# A minibinder against a bacterial DUF5678 protein

The surface under study belongs to a DUF5678 domain-containing protein from bacteria, shown here as what may be a single domain. It centers on a strand with an accessible backbone edge, flanked by helices that present aromatic, aliphatic and polar side chains. A 92-residue minibinder covers it with one helix, two strands and nearby loops. Every structure and binding effect described here is a computational prediction, not a measurement.

Target sequence: MVPQQKRKHSDFNWLNKNMHKLQNSYAGKVIAVVNKTVSAGKTALEAYNKSKKLFPFQEPLMSAVPSKDCLLL

Starting binder sequence: SSKERLERFAKIARVVERINRKLNEDSNVDARLTVAIDSDGDIEINGTASSKSNYEPVKKALRELIKELDLSPSAKPYFDDEEELIEYLESQ

Modelled complex:
């Protein structure tokens, strides 16, 4: 049986596959992800707090979306 | 704790942003690092590149990130392409 090494990365996999779409909406922002639902803010705390209002009992995956300036290079 | 997780993420994100800006100063490089901290506090890193010629800059950036943040050897980079993953593993 092949090890299931990628199962614990499901939200990170989704994030990476959808980063181009996320940049359209969230360029330069911090995001919190729970079950493919994104909450965004200018800071990690802002994004986290928005996520906790939607999902009070779940800890989000935290990431940052590159700014559009990075894409123009 | 959640506060510690957020503070750790914010520190890491600032370093990643600086490294990504350095990568993109070279007009021939179209590559970036993406980092996340998951609900368990584990650091997850992805390196993406537009072509195989950019894989060495990405690997160098990953080594710099790991060294600067004193990340454990268990911090495993994640690639969204199986061919890229195979090449990373073969370069270990």
């Amino acid at each position: 049986m092949v090890p299931q090494q990628k199962r614990k990365h499901s939200d990170f996999n989704w994030l990476n596959k959808n980063m181009h779409k996320l940049q359209n909406s969230y360029a330069g922002k911090v995001i919190a992800v729970v079950n493919k639902t994104v909450s965004a803010g200018k800071t990690a705390l802002e994004a986290y707090n928005k996520s906790k209002k939607l999902f009070p009992f779940q800890e989000p995956l935290m990431s940052a979306v590159p700014s559009k300036d990075c894409l123009l290079l | 704790s959640s506060k510690e997780r957020l503070e750790r993420f914010a520190k890491i994100a600032r370093v990643v942003e600086r490294i990504n800006r350095k990568l993109n100063e070279d007009s021939n490089v179209d590559a970036r690092l993406t980092v996340a901290i998951d609900s368990d506090g584990d650091i997850e890193i992805n390196g993406t590149a537009s072509s195989k010629s950019n894989y060495e800059p990405v690997k160098k950036a990953l080594r710099e990130l790991i060294k600067e943040l004193d990340l454990s050897p268990s911090a495993k980079p994640y690639f969204d392409d199986e061919e890229e993953l195979i090449e990373y593993l073969e370069s270990q």

Each variant is built on the best design so far and compared with it. All mutations are in the binder.

## 1. A36V and Y78N

Checked in silico, A36V with Y78N looks like a large downgrade. Ala36, in the binder's first strand, sits against target Phe12, Leu61 and Ser63, while loop residue Tyr78 rests on target Lys6. The variant cannot be placed reliably. Valine's branch may crowd a tight site, or the aromatic ring may be missed. The starting design stays.

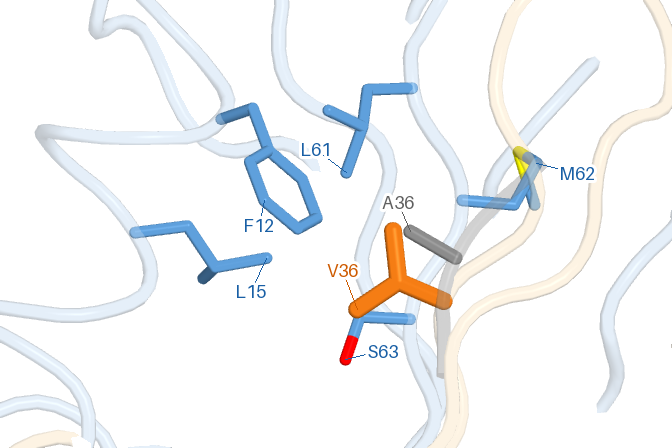
A36V beside target Phe12, Leu61 and Ser63, with the old side chain gray, the new one orange and the target's residues blue. Throughout, dashed lines are the polar contacts of just the one model drawn; some don't hold up in repeat predictions, and the text doesn't count them.

## 2. S2Q and F9S

S2Q with F9S is expected to improve binding. Both lie in the binder's first helix. Ser2 hydrogen-bonds to target Tyr48 and Glu59; the longer Gln2 keeps only the Tyr48 bond but also packs against that residue. Phe9 covers target Val30, Ala44 and Met62 through Ala64, whereas Ser9 only grazes Ala44 and Met62.

The binder shifts: its Leu6 trades target Met62 for Ala44, its Glu17 gains a hydrogen bond to the backbone of target Ser67, and its Asn46 loses one to target Asn16. Removing the bulky ring may let the helix settle better, although neither mutation is tested alone. Both are carried forward.

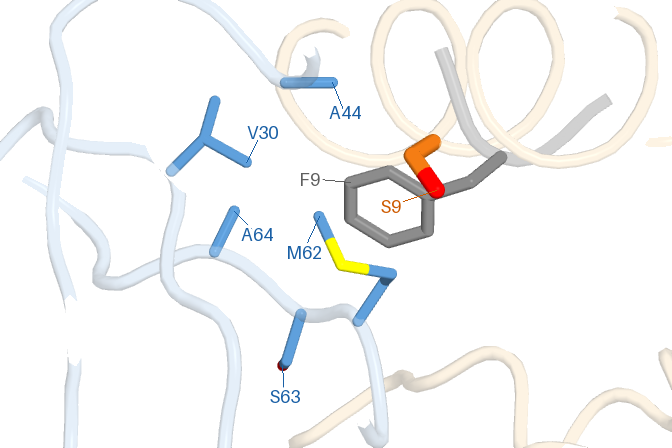
F9S beside target Val30, Ala44, Met62 and Ala64.

## 3. R32E and E44D

The computed ranking puts R32E with E44D far below the best design so far. Arg32, in the first strand, hydrogen-bonds to the backbone of target Asn16 and lies against Met19. Glu44, in the second, packs on target Phe12. No dependable complex emerges, perhaps because glutamate cannot donate arginine's hydrogen bond and aspartate offers the ring less carbon surface.

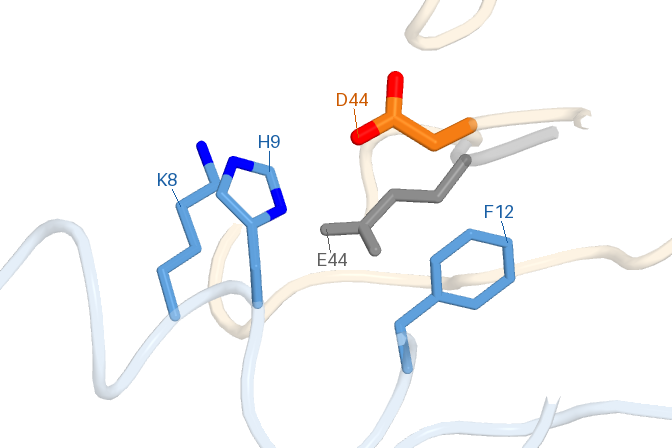
E44D, laid onto the earlier pose, near target Lys8, His9 and Phe12.

## 4. D42R and N46S

Incorporating D42R and N46S is predicted to reduce affinity sharply. In the second strand, Asp42 forms a salt bridge with target Lys8, and Asn46 touches target Phe12 and Asn16. The variant's position is uncertain. Arginine would bring like charges together, and serine may be too short to maintain the packing.

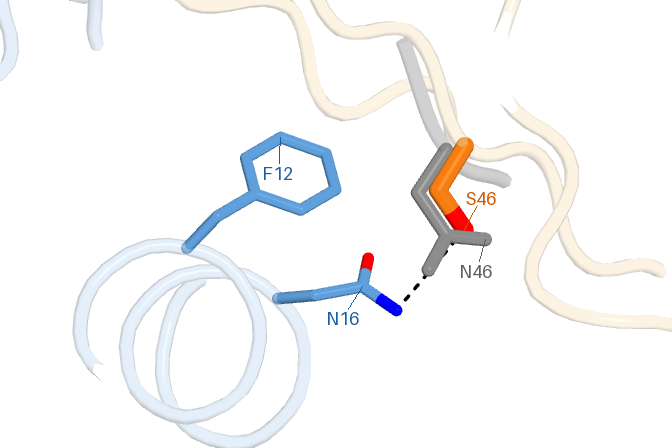
N46S near target Phe12 and Asn16.

## 5. N20Q and A36G

For N20Q with A36G, the prediction is that binding goes down. In the first helix, Gln20 keeps the contact of Asn20 with target Pro66 and adds Cys70 and Leu71. Gly36, however, only skims the target residues that alanine packs against, and binder Tyr78 loses target Phe12. The missing methyl group plausibly costs more than the added reach provides.

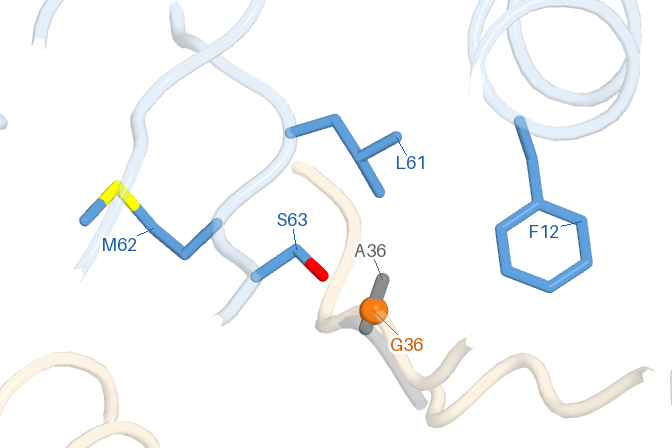
A36G beside target Phe12, Leu61, Met62 and Ser63.

## 6. S9A and E44T

When modeled, S9A with E44T appears to impair binding severely. Ala9 brushes target Ala44 and Met62 just as serine does, and Thr44 still meets target Phe12. Binder Asp42 loses its salt bridge to target Lys8, but so small a change in contacts does not account for the size of the drop.

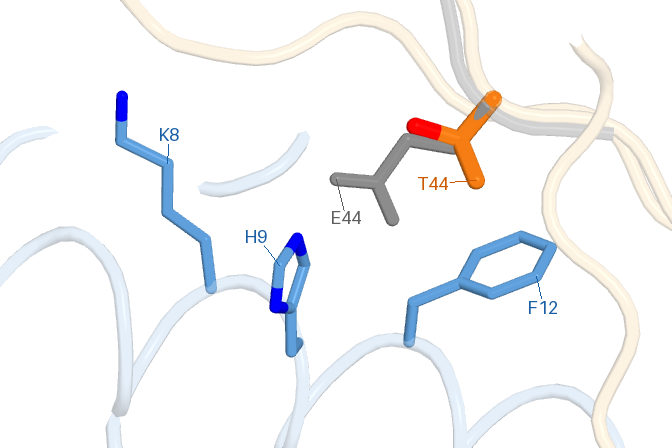
E44T near target Lys8, His9 and Phe12.

## 7. S9D and E17L

In silico, S9D with E17L looks like a major step down. Glu17, in the first helix, hydrogen-bonds to the backbone and side chain of target Ser67; leucine can do neither and keeps no lasting contact. The binder moves, leaving Asp9 grazing target Leu71. Binder Gln2 stops packing on target Tyr48, and binder Arg5 loses target Glu59 and Pro60. A charge facing the nonpolar patch around target Met62 may also contribute.

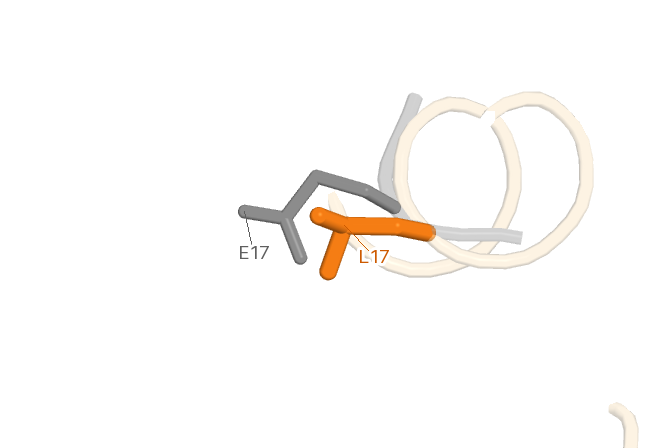
E17L, with the old binder laid onto the new pose and no target residue close enough to draw.

## 8. S39V and D80G

S39V with D80G is expected to weaken binding greatly. Both are loop positions: Ser39 lies against target Glu59, while Asp80 has no steady partner at this stage. The variant finds no convincing placement. Valine may suit the acidic neighbor poorly, or glycine may loosen its loop.

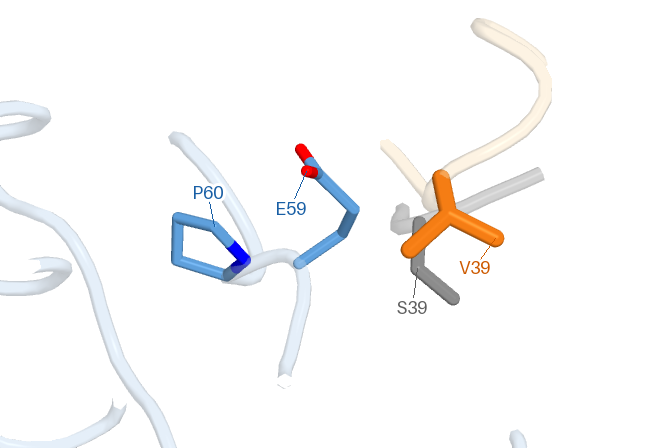
S39V, laid onto the earlier pose, near target Glu59 and Pro60.

## 9. R5E and I45L

R5E with I45L is computed to fall far below the best design so far. Arg5, in the first helix, forms a salt bridge with target Glu59 and a hydrogen bond to the Pro60 backbone. Ile45, in the second strand, hardly reaches target Phe12. The complex is poorly defined, and repulsion between the new glutamate and target Glu59 is a plausible cause.

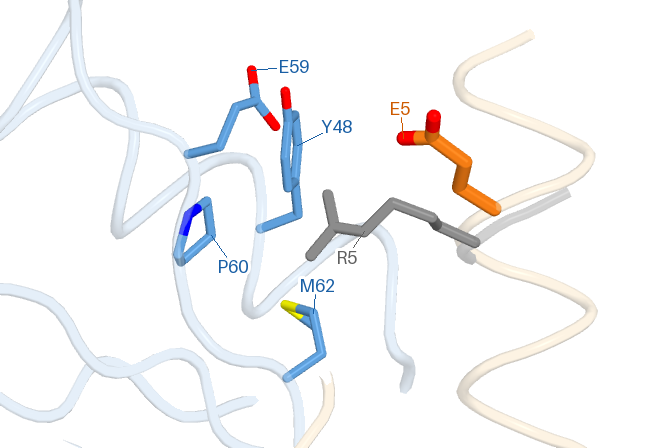
R5E, laid onto the earlier pose, near target Tyr48, Glu59 and Pro60.

## 10. A13Q and I45V

Introducing A13Q and I45V is predicted to cut affinity steeply. Ala13, in the first helix, lightly touches target Val30 and Ala64, and Ile45 has only its marginal contact with target Phe12. No reliable arrangement results. Glutamine may fit badly between helix and target, or valine may disturb the binder's own packing.

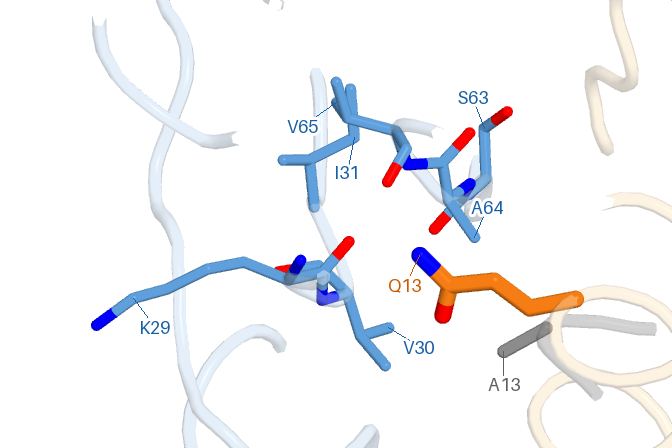
A13Q, laid onto the earlier pose, near target Val30 and Ala64.

## 11. V16W and I37H

The computed call for V16W with I37H is that binding drops sharply. Val16, in the first helix, packs on target Pro66, and Ile37 pairs its backbone with that of target Met62. The variant has no trustworthy docked position. Tryptophan may be too large, or a polar histidine may unsettle the strand pairing.

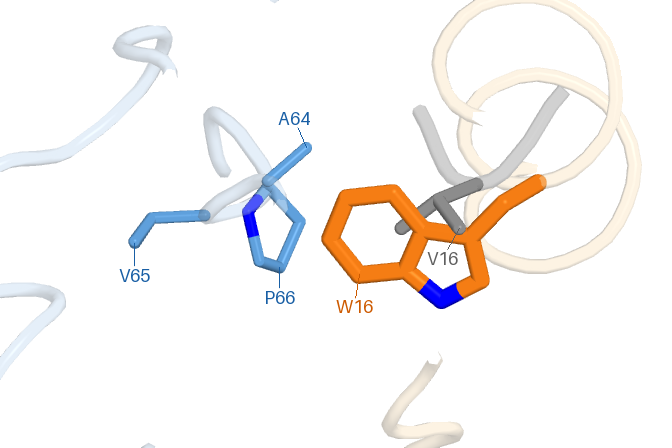
V16W near target Ala64, Val65 and Pro66.

## 12. Q2N and E44N

Modeling of Q2N with E44N suggests that binding is essentially unaffected. Asn2 still packs on target Tyr48 but loses the hydrogen bond, and Asn44 keeps the contact with target Phe12. Neither that bond nor the negative charge at binder position 44 seems essential. The best design so far is retained.

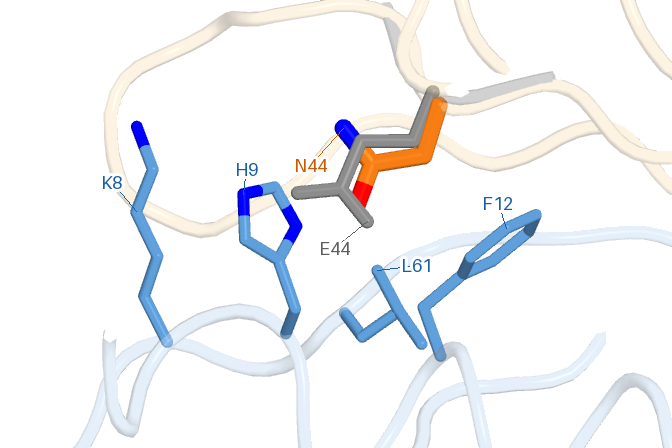
E44N near target His9, Phe12 and Leu61.

## 13. R32P and N46Q

Checked computationally, R32P with N46Q looks much worse. The strand contacts of Arg32 with target Asn16 and Met19, and of Asn46 with target Phe12 and Asn16, give way to an uncertain complex. Proline removes the arginine side chain and a backbone NH, which could disrupt the strand; the longer glutamine may also fit poorly.

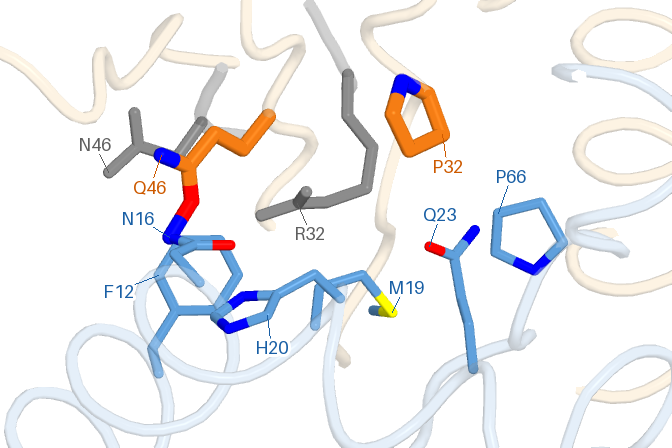
R32P and N46Q near target Phe12, Asn16 and Met19.

## 14. D42A and N46R

D42A with N46R is expected to weaken binding substantially. Alanine cannot form the salt bridge of Asp42 to target Lys8, and arginine puts a long, charged chain where Asn46 meets target Phe12 and Asn16. The variant cannot be docked with confidence, and either change could be responsible.

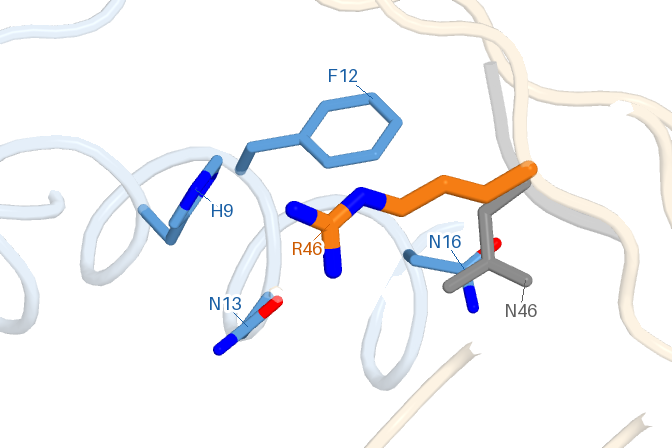
N46R, laid onto the earlier pose, near target Phe12, Asn13 and Asn16.

## 15. I37M and E44M

The computed ranking places I37M with E44M above the best design so far. Met37 preserves the backbone hydrogen bond to target Met62. Met44 keeps the contact of Glu44 with target Phe12 and also reaches Leu61, and binder Ser9 now packs on target Met62.

Two polar links disappear: binder Arg5 to the target Pro60 backbone, and binder Asp42 to target Lys8. A flexible, nonpolar chain spanning two hydrophobic target residues plausibly outweighs them, although the methionines are tested only together. Both are carried forward.

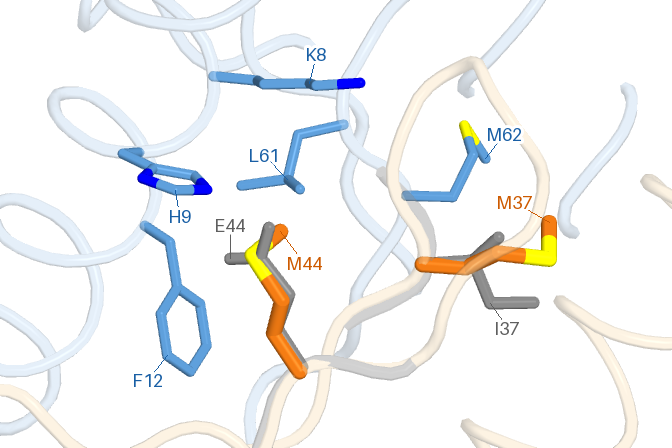
E44M and I37M beside target Phe12, Leu61 and Met62.

## 16. E17R and D38E

Incorporating E17R and D38E is predicted to lower affinity drastically. Glu17 hydrogen-bonds to target Ser67, and Asp38, in the first strand, forms a salt bridge with target Lys8. No credible complex forms. Arginine cannot accept hydrogen bonds as a carboxylate does, and the longer Glu38 may misplace its charge.

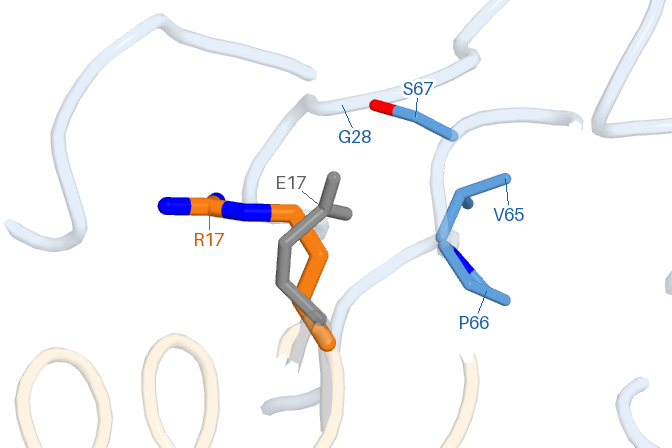
E17R, laid onto the earlier pose, near target Pro66 and Ser67.

## 17. A13G and Y78V

For A13G with Y78V, predicted binding is far down. Gly13 loses the faint contact with target Val30 and retains only Ala64. Tyr78 packs on target His9 and Phe12, but valine holds neither. Binder Ser9 lets go of target Met62, and binder Val16 and Asn20 leave target Pro66, though binder Glu17 gains it. Both the lost ring and a more flexible helix could contribute.

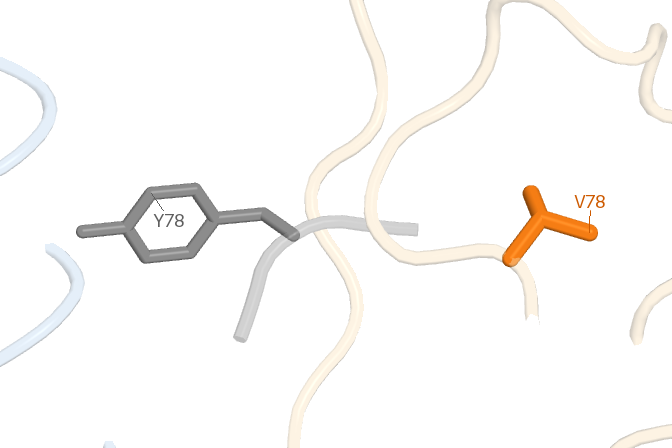
Y78V, with the old binder laid onto the new pose and no target residue close enough to draw.

## 18. A36F and D40E

In the model, A36F with D40E appears to impair binding heavily. Ala36 fits against target Phe12 and Leu61, and loop residue Asp40 forms a salt bridge with target Lys8. The variant's placement is unresolved. Since glutamate preserves the charge, crowding by phenylalanine is the likelier explanation, consistent with a site sized for alanine.

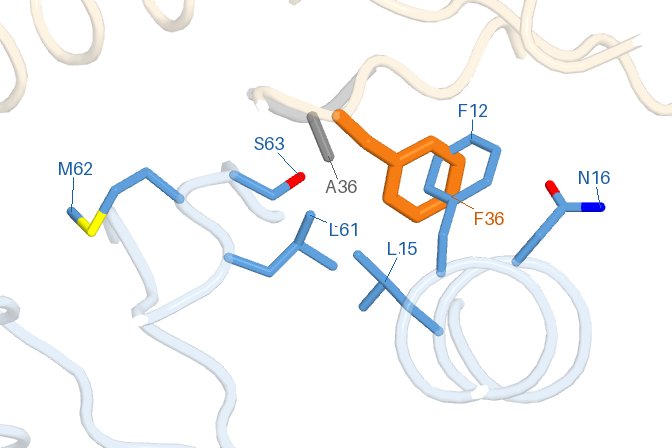
A36F, laid onto the earlier pose, near target Phe12, Leu15 and Leu61.

## 19. A13R and N20L

In silico, A13R with N20L looks like a large downgrade. Arg13 packs on target Val30 and Ala64, which alanine only brushes, and hydrogen-bonds to the backbones of target Gly28 and Lys42. Leu20 keeps target Pro66. Despite some gains elsewhere, binder Ser9, Val16 and Glu17 stop packing on target Met62, Pro66 and Ser67, respectively. The arginine may win its contacts at the expense of the helix's overall fit.

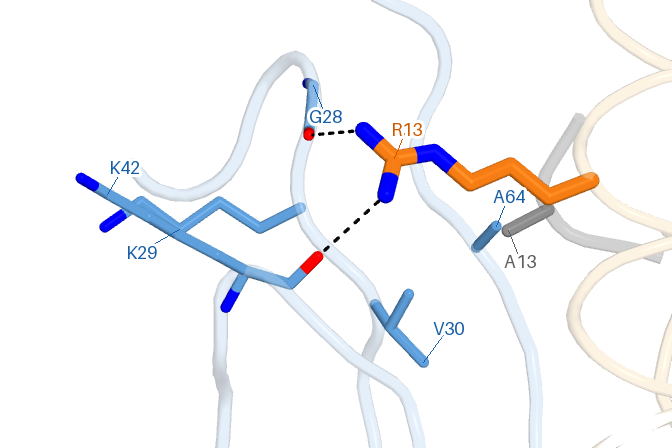
A13R beside target Gly28, Val30, Lys42 and Ala64.

## The best design and what the target favors

The best design is variant 15, which carries S2Q, F9S, I37M and E44M. It is predicted to bind far better than the starting design, with a confidently modeled interface.

Final binder sequence: SQKERLERSAKIARVVERINRKLNEDSNVDARLTVAMDSDGDIMINGTASSKSNYEPVKKALRELIKELDLSPSAKPYFDDEEELIEYLESQ

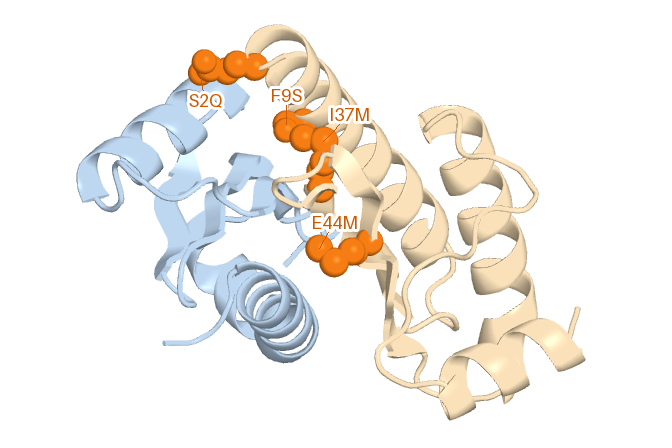
The whole final complex, with the target pale blue, the binder pale orange and side chains that differ from the start shown as orange spheres.

Because the mutations come in pairs, preferences at single positions remain inferences. At the center, the predictions favor backbone hydrogen bonds from binder positions 35 and 37 to target Ser63 and Met62. Beside them, target Phe12 and Leu61 are best covered by a small alanine at binder position 36 and a flexible, nonpolar methionine at 44. Binder Thr34, Asn46 and Tyr78 complete the packing around that phenylalanine.

Along the binder's helix, the predictions favor an amide at position 2 and leucine at 6 against target Tyr48, a compact serine at 9 and alanine at 13, and Val16 and Asn20 against target Pro66. Polar anchors ring the site: binder Glu17 meets target Ser67, binder Arg32, Thr34 and Asp80 bond to target Asn16, and binder Asp38 and Asp40 pair with target Lys8.

The predictions argue against enlarging or removing the side chain at binder position 13 or 36, adding bulk at 16, losing the ring at 78, and replacing Glu17, Arg32 or Asn46. They also disfavor placing like charges opposite target Lys8 or Glu59.